The binder covers a mixed surface of helices, loops and a short strand on 3-oxoadipate CoA-transferase subunit A from Acinetobacter baylyi, where hydrophobic patches lie among charged side chains and exposed backbone groups.

Target sequence: MIDKSAATLTEALSQIHDGATILIGGFGTAGQPAELIDGLIELGRKNLTIVSNNAGNGDYGLAKLLKTGAVKKIICSFPRQADSYVFDELYRAGKIELEIVPQGNLACRIQAAGMGLGPIYTPTGFGTLLAEGKPTLNFDGKDYVLENPIKADFALIKAYKGDRWGNLVYRKSARNFGPIMAMAANVTIAQVSEVVALGELDPENVVTPGIFVQHVVPVQSTPASAAP

The starting design is a 67-residue minibinder with three helices: MKRSKTQKGLSFDDLLKAQLEAQKADLENKIILKIAIANGMSEEEAEEDFDEMEKEYKALKKELENR

Backbone model:
């Protein structure tokens, strides 16, 4: 019997090793897998490469992970934000490496890896510092820059609900990087608000088929009806 | 050709400029909007995310101008 929800949070994360490349979902504050990130922090790993939309804000979530010193390198689109002081301090001190990737290219590179593609040409970033040292191509009168896929060892994502086969449904903007990251890692770990019985998920709403997911971890959730 | 995955040697000011260029390129090309919709995000949700990107761009541009 296949049961991808059988592992505890700690057990699901236990394969993560020093030096791992890890995709971490989220867009701004939406869809960040806070409980999985806390579990990763507790493992005490080091020399991690993180791929995410941003580099964290405040002293929680992704910023909390960075503050531990566990992260050697971050690949992201928005390292600098209004409250990115943890990243700023680490960068100024030379304690973290950075690769800035336009958000569209980040999504394309992750999606390419999930599809089993090699390098792809995208138009974003041509003629800027971001394209320096990269091959370019003019095709049908438009200029493109060659970008390599981003394949990772692990993906940590947040979904709404899942089943024991690993099928996932998402809620609104929380899905933005989750689906493509789930496809692009050797081991995908999803935290969910609830694991439901087989047959309870509407197949038309399953955005991430279970074949891409190795662990579904139910976590306590704040009720969706909570007032502002 | 092997590509560096690290942008070593950038000063903090050059990092801000590189990020600003990346955000501008995203706004001009809208590839992320198309990818989001193709992956099942509603047009309304995708447009809201894109508007947030524009706000982030303007905030960063203002910060760089004040340095």

Its helix 1 runs from the target's F87 and Y91, past F78 and R80, to P102, Q103 and G104. Helix 2 lies against target A107 and C108, while helix 3 reaches target K172 and R80. All structures and outcomes here are computed, and none has been checked by experiment. Each variant is made from, and compared with, the best design so far, called the template.

K24->L with E28->K makes predicted binding far weaker. Neither helix 1 residue has a steady target contact in the template, and the variant cannot be placed reliably on the target. The contacts therefore explain neither the loss nor which substitution causes it.

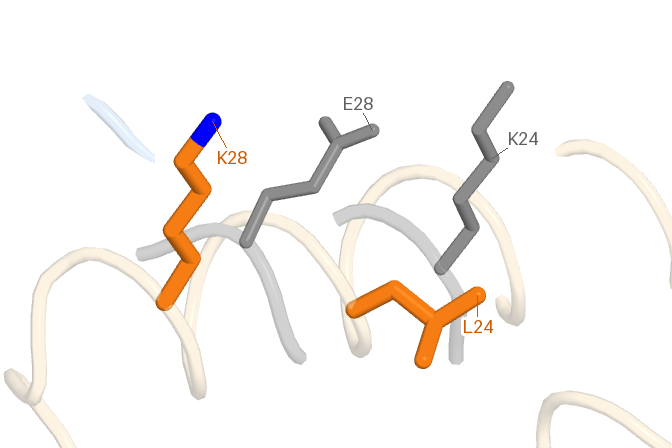
K24->L and E28->K, with old side chains gray and new ones orange; target residues, blue in close-ups, are too distant to appear here. These views use one predicted model apiece and draw its polar contacts as dashes; the description keeps to bonds found in a majority of the models.

Q19->Y leaves the modelled interaction about as strong as before. In helix 1, the glutamine rests against target F78, P79 and R80 and hydrogen-bonds to the R80 backbone. The tyrosine bonds instead to the backbone of target S77 and lies along I100 to P102. The binder shifts and its Q7 leaves the target strand, so gains and losses may cancel.

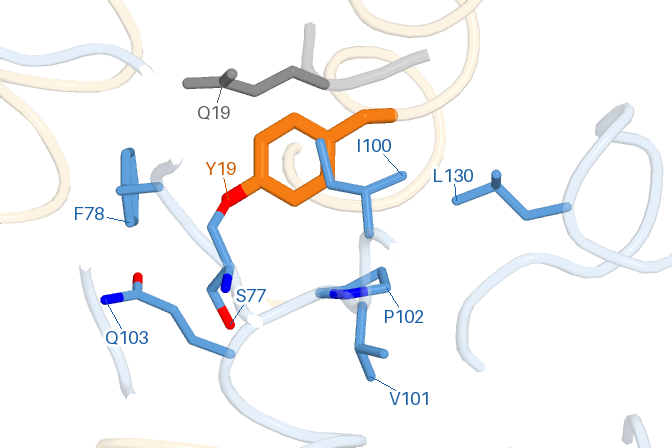
Q19->Y with target S77, F78 and I100 to Q103.

With I32->F, predicted binding is stronger. The isoleucine in helix 2 touches target Q103 and G104; the phenylalanine keeps Q103 and reaches N176 and F177, while binder M53 also comes against Q103. The longer side chain probably helps by spanning the gap to another target helix. This variant becomes the template.

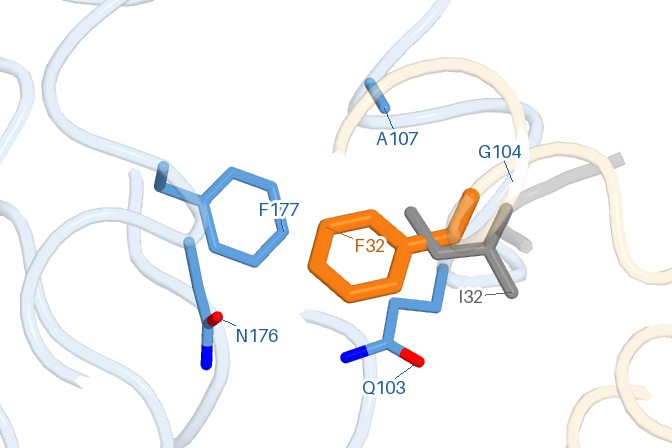
I32->F among target Q103, G104, A107, N176 and F177.

I35->S makes little difference to predicted binding. This helix 2 position gives up hydrophobic packing against target A107 and C108 for a hydrogen bond to Q111, apparently an even trade. The template keeps its isoleucine.

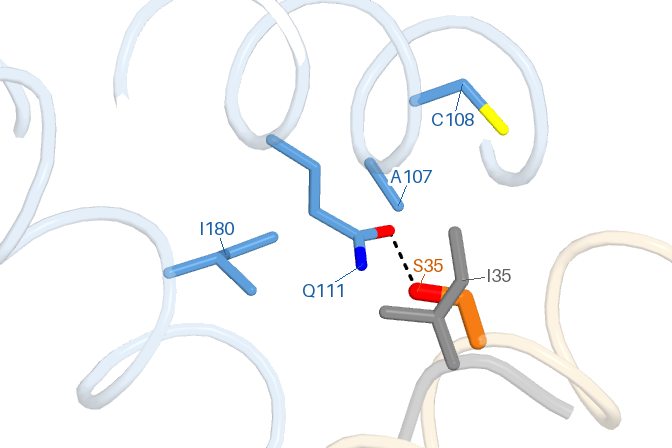
I35->S beside target A107, C108, Q111 and I180.

After D26->Y, the modelled interaction gets weaker. The aspartate in helix 1 sits against target P102 and Q103 and hydrogen-bonds to the backbone of Q103 and G104, whereas the tyrosine only leans on Q103. A small carboxylate suits exposed backbone amides, and losing those bonds is the likely cost.

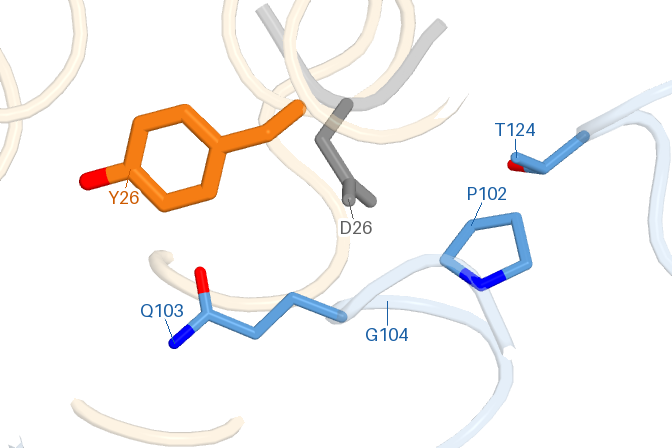
D26->Y with target P102, Q103, G104 and T124.

Combining R3->D and Q23->I leaves predicted binding essentially unchanged. In the binder's N-terminal loop, R3 has no lasting contact, while the aspartate forms a salt bridge with target K73 but also approaches the like charges of E97 and E99. Position 23, in helix 1, touches target F78 with either side chain. Neither substitution is kept.

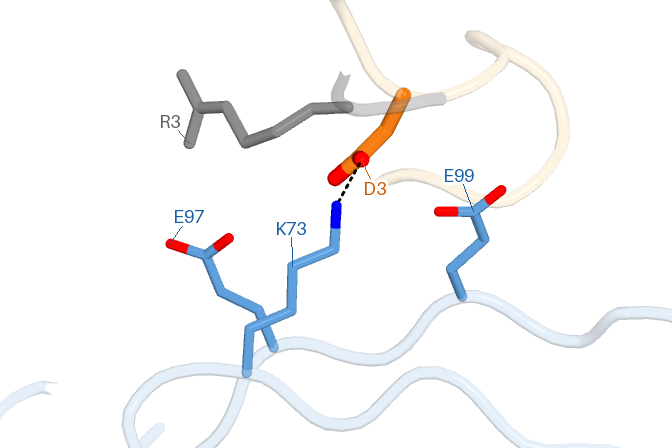
R3->D near target K73, E97 and E99.

For R3->W, the modelled interaction holds level. Unlike the arginine, the tryptophan settles against target E99, R109, K134 and N148 and hydrogen-bonds to E99. These added contacts bring no clear benefit, perhaps because the binder's terminal loop is only loosely positioned.

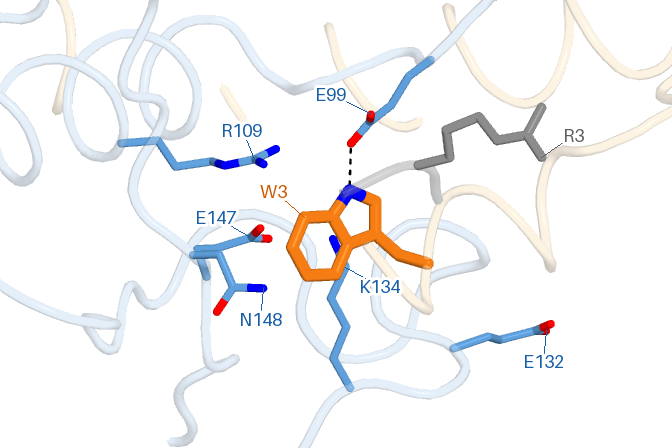
R3->W with target E99, R109, K134 and N148, the old binder overlaid on the new pose.

E28->K together with D49->I strengthens predicted binding. Binder position 28 has no steady target contact before or after. In helix 3, the isoleucine loses the aspartate's hydrogen bond to target N176 but stays against F27, and binder E21 and N39 gain hydrogen bonds to the target. A nonpolar side chain may suit the F27 ring better, although neither substitution is tested alone.

Both enter the template. Since E28->K is tolerated here, suspicion for the earlier loss falls on K24->L or on that particular pairing.

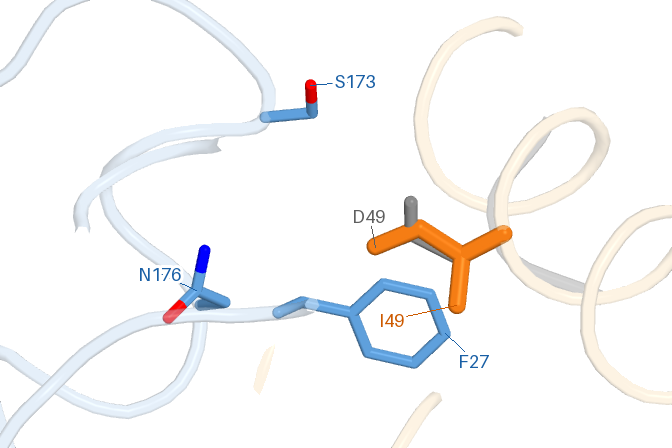
D49->I beside target F27, S173 and N176.

L20->V has no appreciable effect on the modelled interaction. Neither side chain engages the target steadily from this helix 1 position, so shortening it probably removes little that matters.

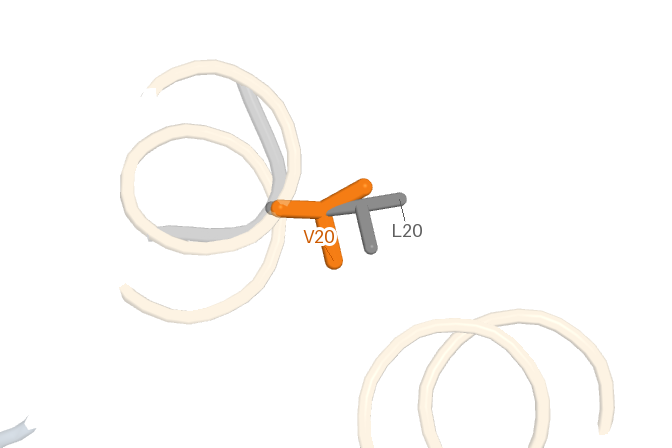
L20->V, with no target residue near enough to draw.

I49->W weakens predicted binding. The tryptophan retains the contact with target F27 and adds N176, but binder F32 loses its own contact with N176, and binder I31 leaves target G104. The bulky ring may crowd an area that helix 2 already fills, and the isoleucine stays.

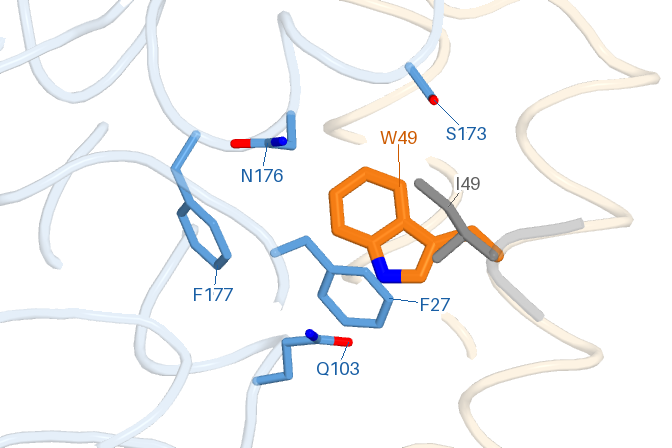
I49->W among target F27, Q103, S173, N176 and F177.

With M53->Q, the modelled interaction is much the same. The methionine in helix 3 lies against target F27 and Q103; the glutamine keeps F27, adds F78 and hydrogen-bonds to Q103. Lost contacts at binder E21 and I35 may offset this, and the template is unchanged.

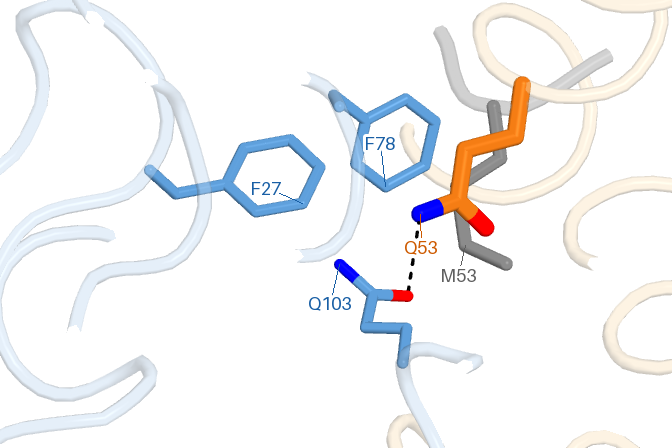
M53->Q with target F27, F78 and Q103.

N29->Y paired with F32->E leaves predicted binding about where it was. At the end of helix 1, the tyrosine packs against target P123 and T124, which the asparagine only grazes. The glutamate preserves the phenylalanine's contacts with target Q103, N176 and F177, adds A107, and hydrogen-bonds to Q103 and N176. Reach may matter more than aromaticity at position 32, or the tyrosine may mask a loss. Neither is carried forward.

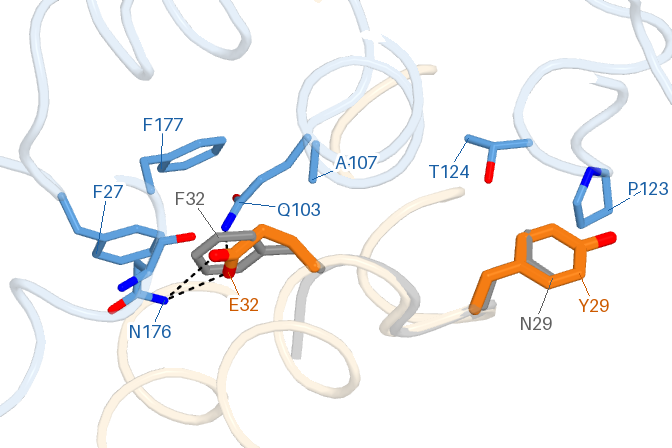
N29->Y and F32->E with target Q103, P123, T124, N176 and F177.

E56->Q hardly alters the strength of the modelled interaction. The glutamate in helix 3 touches target F78 and Q81 and hydrogen-bonds to Q81, while the glutamine retains only F78. That bond may be dispensable, though new salt bridges from binder R3 to target E97 and E99 could be compensating.

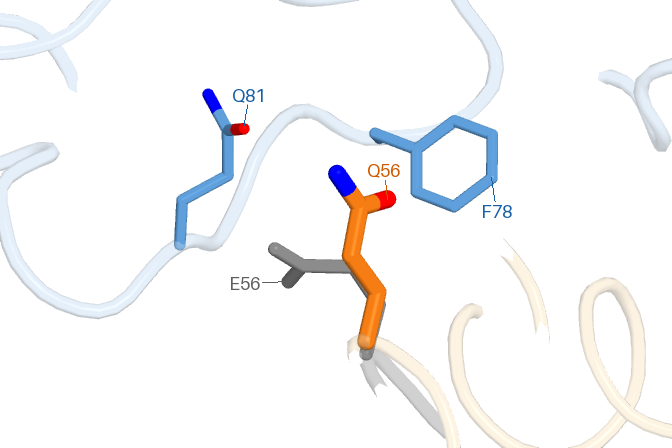
E56->Q beside target F78 and Q81.

After A18->W, predicted binding is comparable to the template's. The alanine in helix 1 just brushes target I100, L129 and L130, and the tryptophan makes fuller contact with both leucines. There seems to be room for a large ring, but binder E21 and N39 lose hydrogen bonds to the target, possibly cancelling any gain.

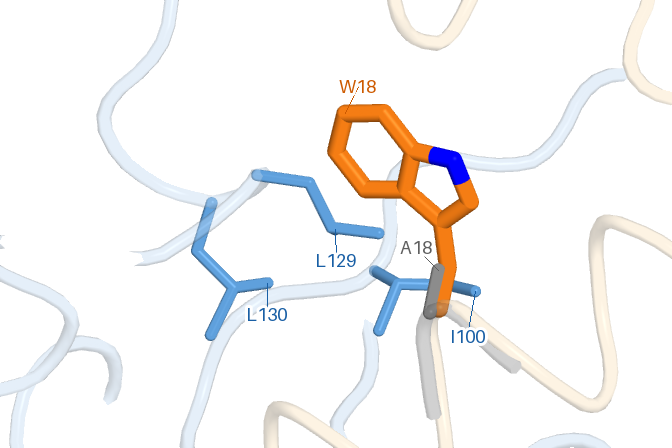
A18->W with target I100, L129 and L130.

R3->Q brings no clear change in predicted binding. The arginine skims target G133, whereas the glutamine hydrogen-bonds to the L98 backbone and touches E99. As with aspartate and tryptophan here, the binder's tail finds different partners to little effect.

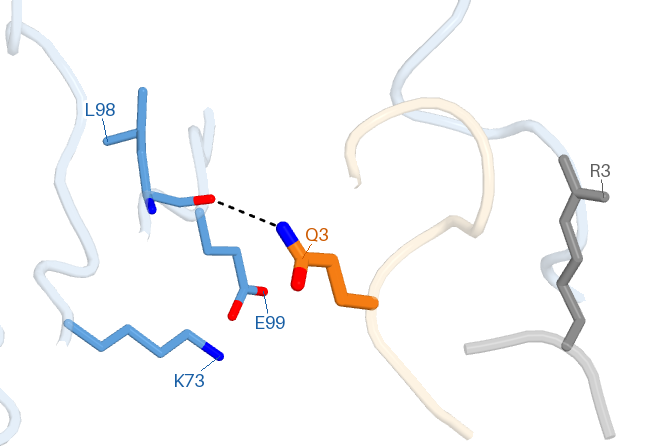
R3->Q near target K73, L98 and E99, the old binder overlaid on the new pose.

With A25->S, the modelled interaction gets slightly stronger. The alanine in helix 1 makes only marginal contact with target T124 and G125. The serine hydrogen-bonds to the G125 backbone, and binder N29 settles against target P123. A small hydroxyl seems to suit this loop by supplying a polar partner with little added bulk, and the serine joins the template.

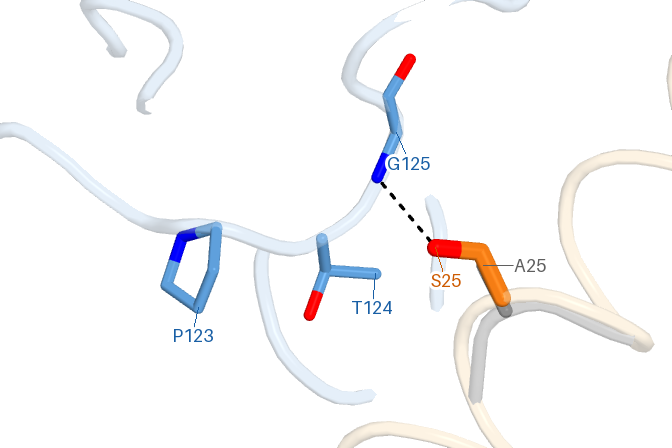
A25->S beside target P123, T124 and G125.

D26->L combined with I31->Q makes predicted binding much weaker. The leucine still touches target Q103, but its side chain cannot reproduce the aspartate's bonds to the Q103 and G104 backbone. In helix 2, the glutamine keeps the isoleucine's contact with target G104, adds C108, and hydrogen-bonds to T122 and T124. Given the result of D26->Y, losing the aspartate is the likelier cause, although I31->Q may contribute. Both are discarded.

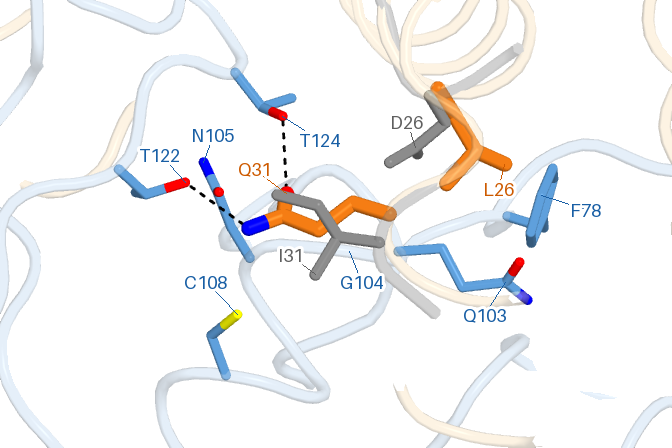
D26->L and I31->Q among target Q103, G104, C108, T122 and T124.

The best design overall carries A25->S, E28->K, I32->F and D49->I. Its interface is confidently modelled, and its predicted binding is far stronger than that of the starting design.

Final sequence: MKRSKTQKGLSFDDLLKAQLEAQKSDLKNKIFLKIAIANGMSEEEAEEIFDEMEKEYKALKKELENR

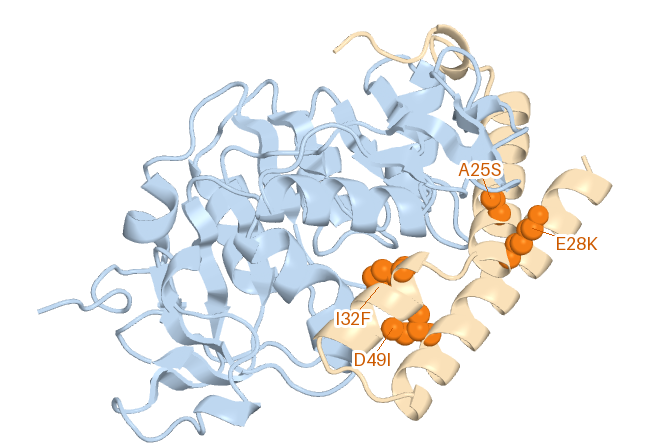
The final complex, with the target pale blue, the binder pale orange and side chains that differ from the start shown as orange spheres.

The predictions favor a binder that meets the target's exposed backbone with small polar side chains: above all aspartate at binder position 26, facing target Q103 and G104, and more modestly serine at 25, facing target G125. Binder position 32 does best with a side chain long enough to reach target N176 and F177. Phenylalanine has the direct support, while glutamate matches it in a variant that also carries N29->Y. At binder position 49, a medium-sized hydrophobic residue against target F27 appears suitable, though its gain is seen only alongside E28->K.

Binder F12, L15 and L16 supply hydrophobic packing around target R80, F87 and Y91, but they are never varied, so their importance is inferred from contacts alone. Binder positions 3, 18, 19, 20, 23, 29, 35, 53 and 56 accept the substitutions tried without a predicted gain, even where contacts are added. The predictions argue against replacing binder D26 with an aromatic or hydrophobic residue, putting a ring as large as tryptophan at 49, and pairing K24->L with E28->K.